# A nanobody against a fish pyrin domain

A tryptophan stands out on one helix of the target, a pyrin domain-containing protein from Aplocheiloidei. Beside it lie a phenylalanine, a loop and a mixture of acidic and basic side chains. The binder is a 117-residue nanobody.

Target sequence: MASEQLLKTLENMSNDDFETFKWFLEKPVVEDCKPIPKCHLEDAKRTKIVTKMIESYGDNLAVKVAIEVLRKQRLNDVAEKLKKAYEGE

Starting nanobody: QVQLQESGGGLVQAGGSLRLSCAASGSSIINYYVGWYRQAPGKQRELVAVIDSGGARIADSVKGRFTISRDNAKNTVYLQMDSLRPEDTAVYYCNAWPYYYPELSYWGQGTQVTVSS

Predicted structure:
């Protein structure tokens, strides 16, 4: 499930990488995909971020956004692991 | 179309400073996200710092030593690198992408930074 794979991905991040992930999530990193407003991300825990992403985008697009954010952070191994885990489901 | 050219790299002793420049041509980068990334030999390229119109994000590994800034009049983004260490040795790349089309990103060719002990 998207929520399970997204949460596993975020929980395996350092706190710095998670804050950087949130920073990118405020930005348009996928074409025609509206970013999540900063006020919904401030002080949000990793579980809340997953919920917000799925509410905003649905399962497939939430995973695509996460992959693009991870690539912008140059966490490419993490991005590929998420992609393979989600597609394998 | 945006073309990026990095400059300012070189050889420096540990504890020294360098300022990298990412000069853009073709279009203004005022509405772009601009990031500095680095790749050491045998390692993956990693984010060092990123800036947009609302602020900047600096990687923890260089926080307090590196700063990123933008000069819109010169269409240039800078990475100020202070208190350099041998582990900062890498090729440094500038990457920019437009606000509304994030899949369209542009890379510079890179500039070598070598920090001797």
């Amino acid at each position: 499930m998207a929520s399970e794979q997204l949460l596993k991905t975020l929980e395996n991040m350092s706190n710095d990488d998670f804050e950087t992930f949130k920073w990118f999530l405020e930005k348009p990193v996928v074409e025609d995909c509206k970013p999540i407003p900063k006020c919904h991300l401030e002080d949000a825990k990793r579980t809340k971020i997953v919920t917000k992403m799925i509410e905003s985008y649905g399962d497939n697009l939430a995973v695509k956004v996460a992959i693009e954010v991870l690539r912008k952070q140059r966490l490419n191994d993490v991005a590929e692991k998420l992609k393979k885990a989600y597609e394998g489901e | 179309q945006v073309q990026l050219q990095e400059s300012g790299g070189g050889l420096v002793q540990a504890g020294g400073s360098l300022r990298l420049s990412c000069a853009a041509s073709g279009s203004s980068i005022i509405n772009y996200y601009v990031g500095w990334y680095r790749q050491a030999p045998g390692k993956q390229r990693e984010l060092v710092a990123v800036i947009d119109s609302g602020g900047a994000r600096i990687a923890d590994s260089v926080k307090g030593r590196f700063t990123i800034s933008r000069d819109n009049a010169k269409n240039t983004v800078y990475l100020q690198m202070d208190s350099l260490r041998p582990e900062d040795t890498a090729v440094y790349y500038c990457n920019a992408w437009p606000y509304y089309y994030p899949e369209l990103s542009y890379w510079g060719q890179g500039t070598q930074v070598t920090v001797s002990s």

All structures here are computed, and every verdict on binding is a prediction drawn from the modelled interface, not a measurement. Residues are numbered sequentially along each chain, without an antibody numbering scheme. Substitutions are always in the nanobody, and each mutant is compared with the parent sequence, meaning the best design so far.

## The binding loops and the helical face

The first mutant is Gly55→Tyr + Ser105→Arg. Gly55, in CDR2, only grazes the target's Trp23, while Ser105, in CDR3, has no consistent partner. The mutant ranks far worse and is discarded. It has no reliable modelled pose, so neither the added bulk nor the added charge can be singled out.

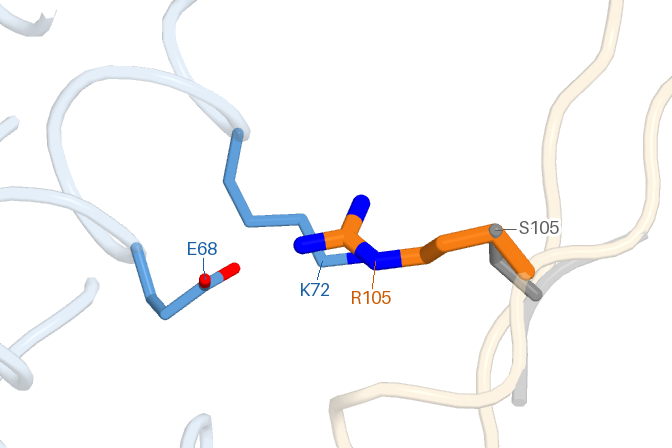
Ser105→Arg near target Glu68 and Lys72, with the mutant overlaid on the parent's pose (old side chain gray, new one orange, target residues blue). Throughout, dashed lines are the polar contacts of just the one model drawn; the text counts only contacts that most of the models share.

Trp97→Phe shrinks a CDR3 ring that rests against the target's Phe24 and Lys72. The modelled interaction gets stronger, and this mutant becomes the parent sequence. Phe97 keeps both partners and adds target Arg74, while nanobody Pro102 gains contacts with target Arg71 and Arg74. The smaller ring probably lets CDR3 settle more closely while still covering Phe24.

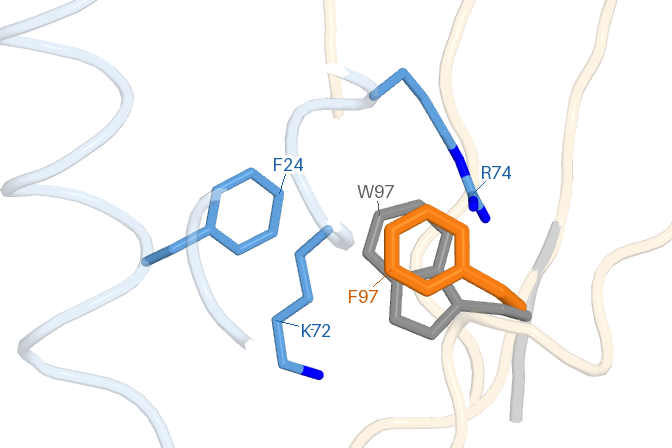
Trp97→Phe with target Phe24, Lys72 and Arg74, the old binder overlaid on the new pose.

Asp52→Asn removes the charge from a CDR2 residue that lies against target Trp23 and forms a salt bridge with Lys27. This mutant is expected to be a weaker binder, so Asp52 stays. Asparagine hardly reaches either partner. Since the two side chains are nearly the same size, the lost charge pairing is the likely cause.

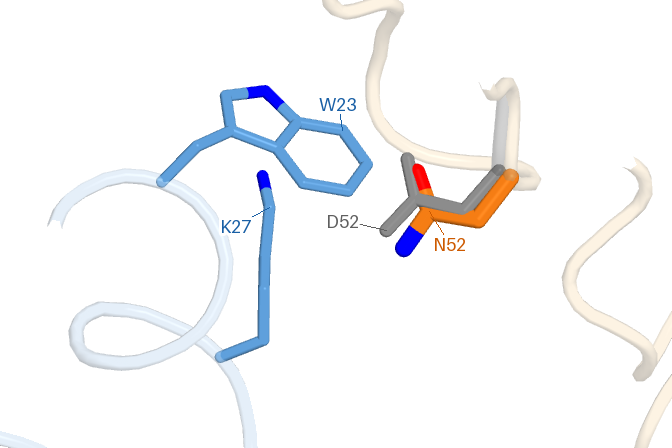
Asp52→Asn beside target Trp23 and Lys27.

Arg57→Phe also alters CDR2. The arginine forms a salt bridge with target Asp16, hydrogen-bonds to that residue's backbone and to Thr20, and lies along Glu19 and Trp23. The mutant ranks far worse, and Arg57 is retained. No dependable pose emerges, presumably because a nonpolar ring supplies neither the charge nor the hydrogen bonds that this acidic patch accepts.

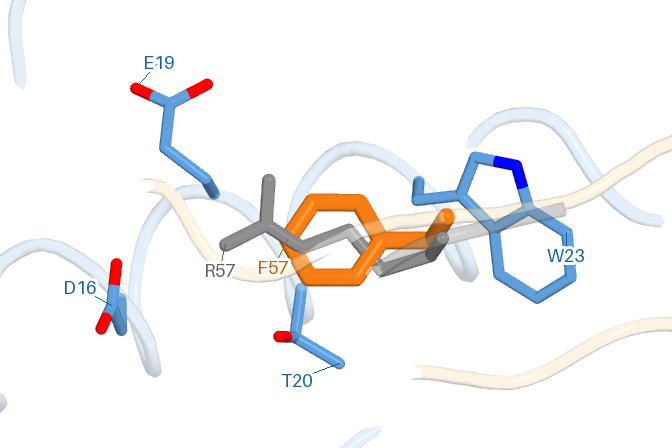
Arg57→Phe with target Asp16, Glu19, Thr20 and Trp23.

Gly55→Ser adds a small polar side chain where the glycine just brushes target Trp23. The result ranks better and takes over as the parent sequence. Ser55 hydrogen-bonds to both Trp23 and Lys27 of the target. These bonds, made with little added bulk, seem to outweigh contacts lost elsewhere, including one between nanobody Asn95 and target Arg74.

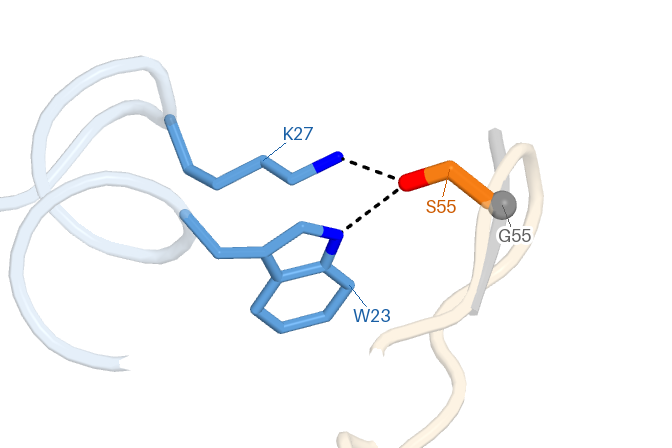
Gly55→Ser beside target Trp23 and Lys27.

## CDR3 and the surface around target Phe24 and Lys72

Tyr99→Arg changes a CDR3 residue whose backbone hydrogen-bonds to target Lys72. The mutant ranks far worse and is dropped. The model cannot place it with confidence. Losing the ring may matter, as may bringing a positive charge near the target's Lys27 and Lys72.

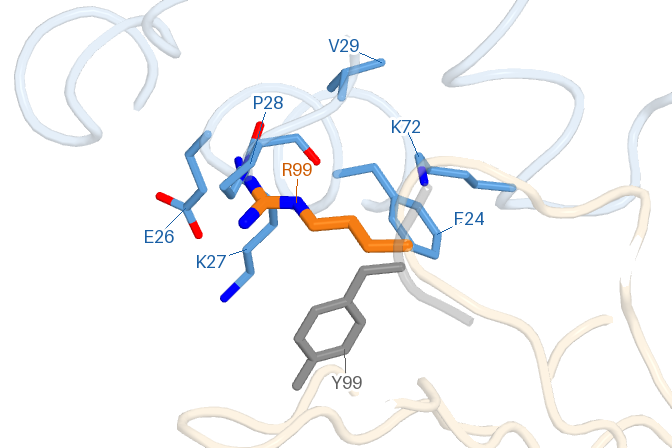
Tyr99→Arg overlaid on the parent's pose, with target Phe24, Glu26, Lys27, Pro28, Val29 and Lys72.

Tyr33→Trp + Phe97→Trp enlarges two rings. Tyr33, in CDR1, sits against target Trp23 and Phe24, and Phe97 against Phe24, Lys72 and Arg74. The modelled interaction gets weaker, leaving the parent sequence unchanged. Trp33 instead meets the target's Lys27, Pro28, Val29 and Lys72, and Trp97 keeps only Lys72. Neither covers Phe24, which suggests crowding, although the effect of Trp33 alone is unknown.

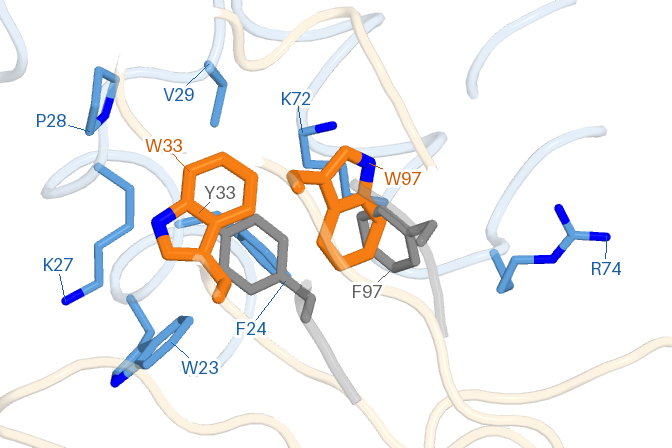
Tyr33→Trp + Phe97→Trp with target Trp23, Phe24, Lys27, Pro28, Val29, Lys72 and Arg74.

Pro98→Asp replaces a CDR3 proline that has no lasting contact with the target. This mutant ranks worse and is set aside. Asp98 only skims target Lys72. Nanobody Tyr101 gains a hydrogen bond to target Glu31, but Phe97 loses Arg74, so removing the rigid proline may have rearranged the loop for little return.

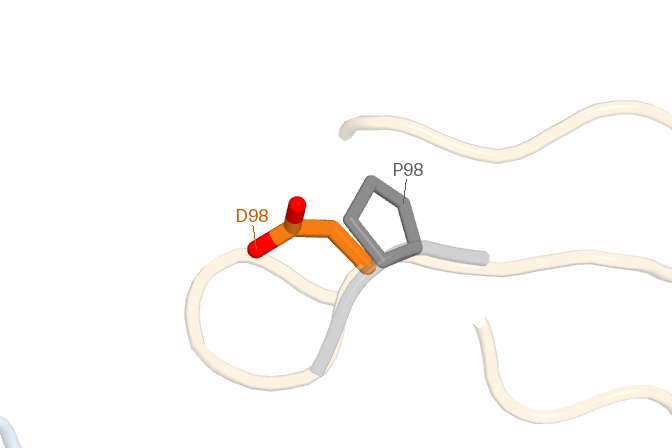
Pro98→Asp, with no target residue near enough to be drawn.

Phe97→Ser exchanges the ring lying against target Phe24, Lys72 and Arg74 for a small hydroxyl-bearing side chain. A much weaker binder is expected, and Phe97 stays. Serine hydrogen-bonds to Lys72 and Arg74 but gives up Phe24. The polar bonds apparently cannot replace the nonpolar packing, and phenylalanine seems the best fit of the three residues tried here.

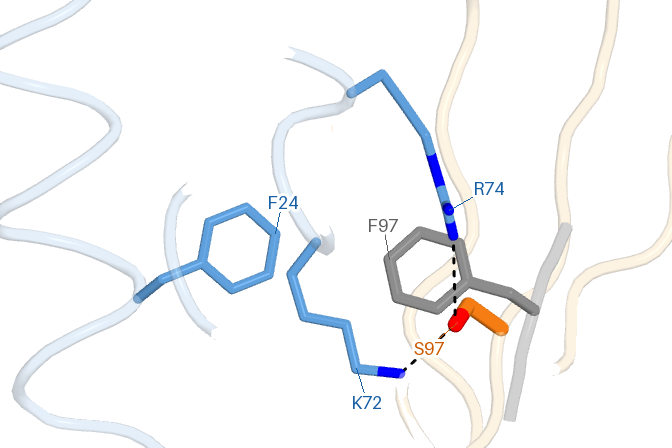
Phe97→Ser with target Phe24, Lys72 and Arg74.

## Around target Trp23, Lys27 and Arg74

Ser55→Phe puts a ring in place of the serine that hydrogen-bonds to target Trp23 and Lys27. The mutant ranks far worse, so the serine is kept. As with the earlier mutant carrying Tyr55, no convincing pose is found. The position probably has too little room for a ring, and phenylalanine also lacks the hydroxyl.

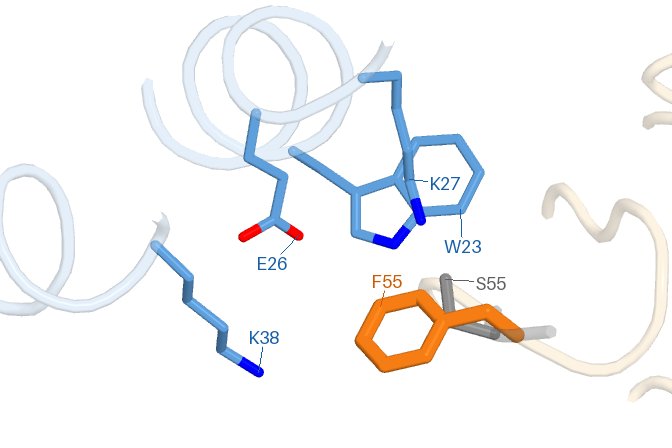
Ser55→Phe overlaid on the parent's pose, with target Trp23, Glu26, Lys27 and Lys38.

Tyr33→Phe + Pro98→Asp removes the hydroxyl from the ring touching target Trp23 and Phe24, and again replaces the proline that has no steady partner. The modelled interaction gets stronger, and both substitutions enter the parent sequence. Phe33 keeps its partners and adds Lys27 and Lys72, while the Asp98 backbone hydrogen-bonds to Lys72. Nanobody Tyr99 now rests on target Lys27 and Pro28, and Asn95 regains Arg74. Because Asp98 alone ranks worse, the gain presumably comes from Phe33 or from the pair together; Phe33 is not tested by itself.

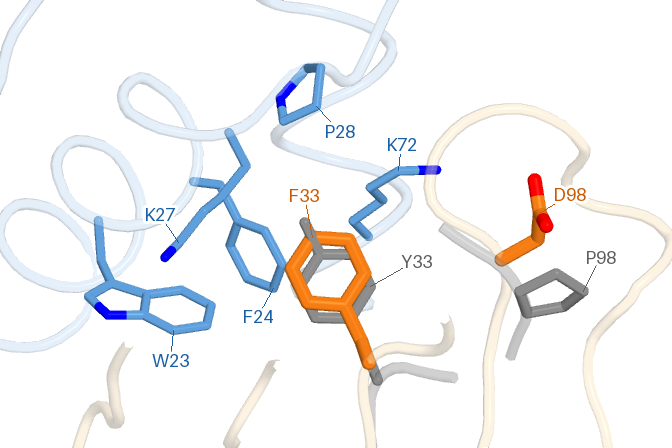
Tyr33→Phe + Pro98→Asp with target Trp23, Phe24, Lys27, Pro28 and Lys72.

Ser105→Asp adds a negative charge at a serine that by now hydrogen-bonds to target Arg74. The mutant is expected to be a stronger binder and becomes the parent sequence. The hydrogen bond gives way to a salt bridge, and nanobody Phe33 trades target Lys72 for Val29. Charge complementarity is the likely benefit, consistent with the poor showing of the double mutant carrying Arg105.

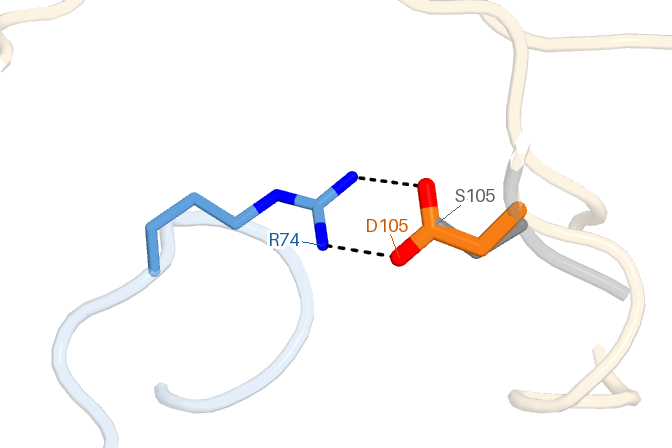
Ser105→Asp beside target Arg74.

## The target loop from Lys27 to Glu31 and its neighbours

Tyr100→Gln replaces a CDR3 ring that lies along target Pro28, Val29, Val30 and Glu31. The mutant ranks about the same, and the parent sequence keeps its tyrosine. Glutamine still touches Val29, Val30 and Glu31 and hydrogen-bonds to the Pro28 backbone, although nanobody Tyr101 loses its bond to Glu31. The gains and losses appear to cancel.

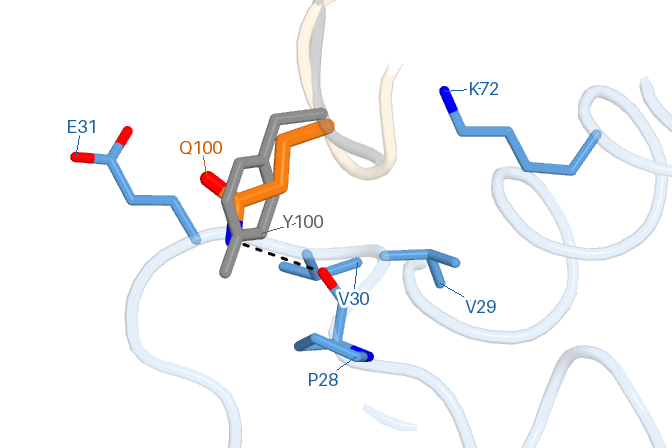
Tyr100→Gln with target Pro28, Val29, Val30, Glu31 and Lys72.

Ala56→Val + Tyr99→Val changes both CDR2 and CDR3. Ala56 makes a backbone hydrogen bond to target Trp23; Tyr99 makes one to Lys72 and rests on Lys27 and Pro28. The modelled interaction gets much weaker, and neither valine is kept. Both backbone bonds survive, but Val99 touches Val29 in place of Lys27 and Pro28. The missing ring is a plausible cause, though Val56 may contribute.

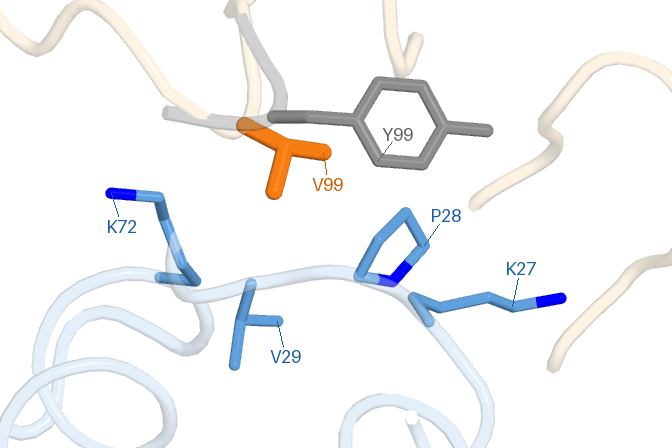
Tyr99→Val with target Lys27, Pro28, Val29 and Lys72.

Phe33→Ile swaps the ring that contacts target Trp23, Phe24, Lys27 and Val29 for a branched aliphatic group. This mutant ranks worse and is not carried forward. Isoleucine retains only Trp23 and Lys27, and the nanobody shifts, losing hydrogen bonds from its Ala56, Asn95 and Asp98. Hydrophobicity alone seems insufficient: a flat ring of moderate size appears to fit best.

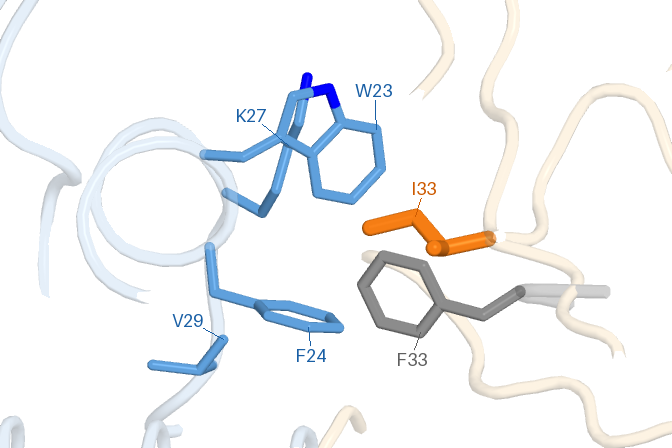
Phe33→Ile with target Trp23, Phe24, Lys27 and Val29.

Tyr99→Gln places a neutral polar side chain where the tyrosine covers target Lys27 and Pro28 and bonds to Lys72 through its backbone. The mutant is expected to be a far weaker binder, so Tyr99 remains. The backbone bond persists, but the packing disappears, as does the bond from nanobody Tyr101 to target Glu31. With charged, aliphatic and neutral polar replacements all faring badly, loss of the ring is the simplest shared explanation.

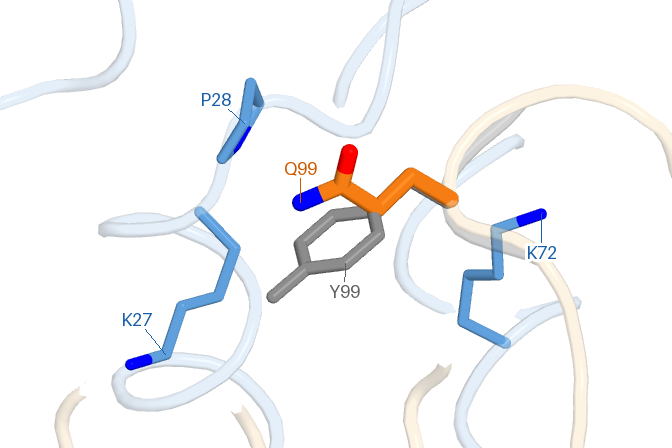
Tyr99→Gln with target Lys27, Pro28 and Lys72.

Asp98→Glu lengthens an acidic residue whose backbone hydrogen-bonds to target Lys72. It ranks worse, and the aspartate stays. Glu98 keeps the same bond and nanobody Phe33 adds a contact with Lys72, so the contacts do not explain the decline.

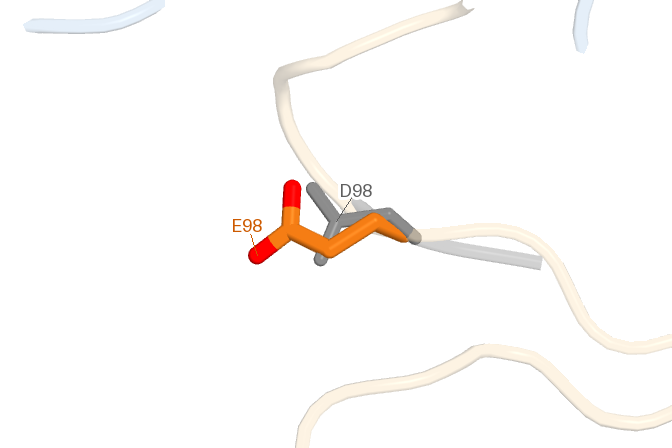
Asp98→Glu, with no target residue close enough to appear.

## The complete interface

The best design is the parent sequence established by Ser105→Asp, carrying Tyr33→Phe + Gly55→Ser + Trp97→Phe + Pro98→Asp + Ser105→Asp. It ranks far better than the starting nanobody, and its interface is modelled with confidence.

Final nanobody: QVQLQESGGGLVQAGGSLRLSCAASGSSIINYFVGWYRQAPGKQRELVAVIDSGSARIADSVKGRFTISRDNAKNTVYLQMDSLRPEDTAVYYCNAFDYYYPELDYWGQGTQVTVSS

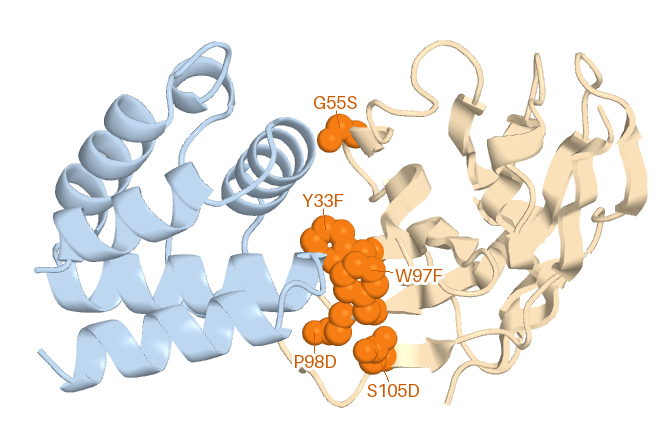
The whole final complex, with the target pale blue, the nanobody pale orange and side chains that differ from the start as orange spheres.

## What the target wants from a binder

The predictions favor aromatic rings of moderate size at the centre. Nanobody Phe33 spans target Trp23 and Phe24, Phe97 covers Phe24 and Lys72, and Tyr99 rests on Lys27 and Pro28. Position 100 is more forgiving, accepting glutamine about as well as tyrosine.

Around these rings, the predictions favor matched charges: nanobody Arg57 against target Asp16, Asp52 against Lys27, and Asp105 against Arg74. Position 55 suits a small hydrogen-bonding serine. At position 98, aspartate is preferred to glutamate, but it improves on proline only in the mutant that also carries Phe33.

The modelled results argue against bulky rings at 55, paired tryptophans at 33 and 97, removing the charge at 52 or 57, and giving up the rings at 33, 97 or 99, even when the replacement keeps or adds hydrogen bonds.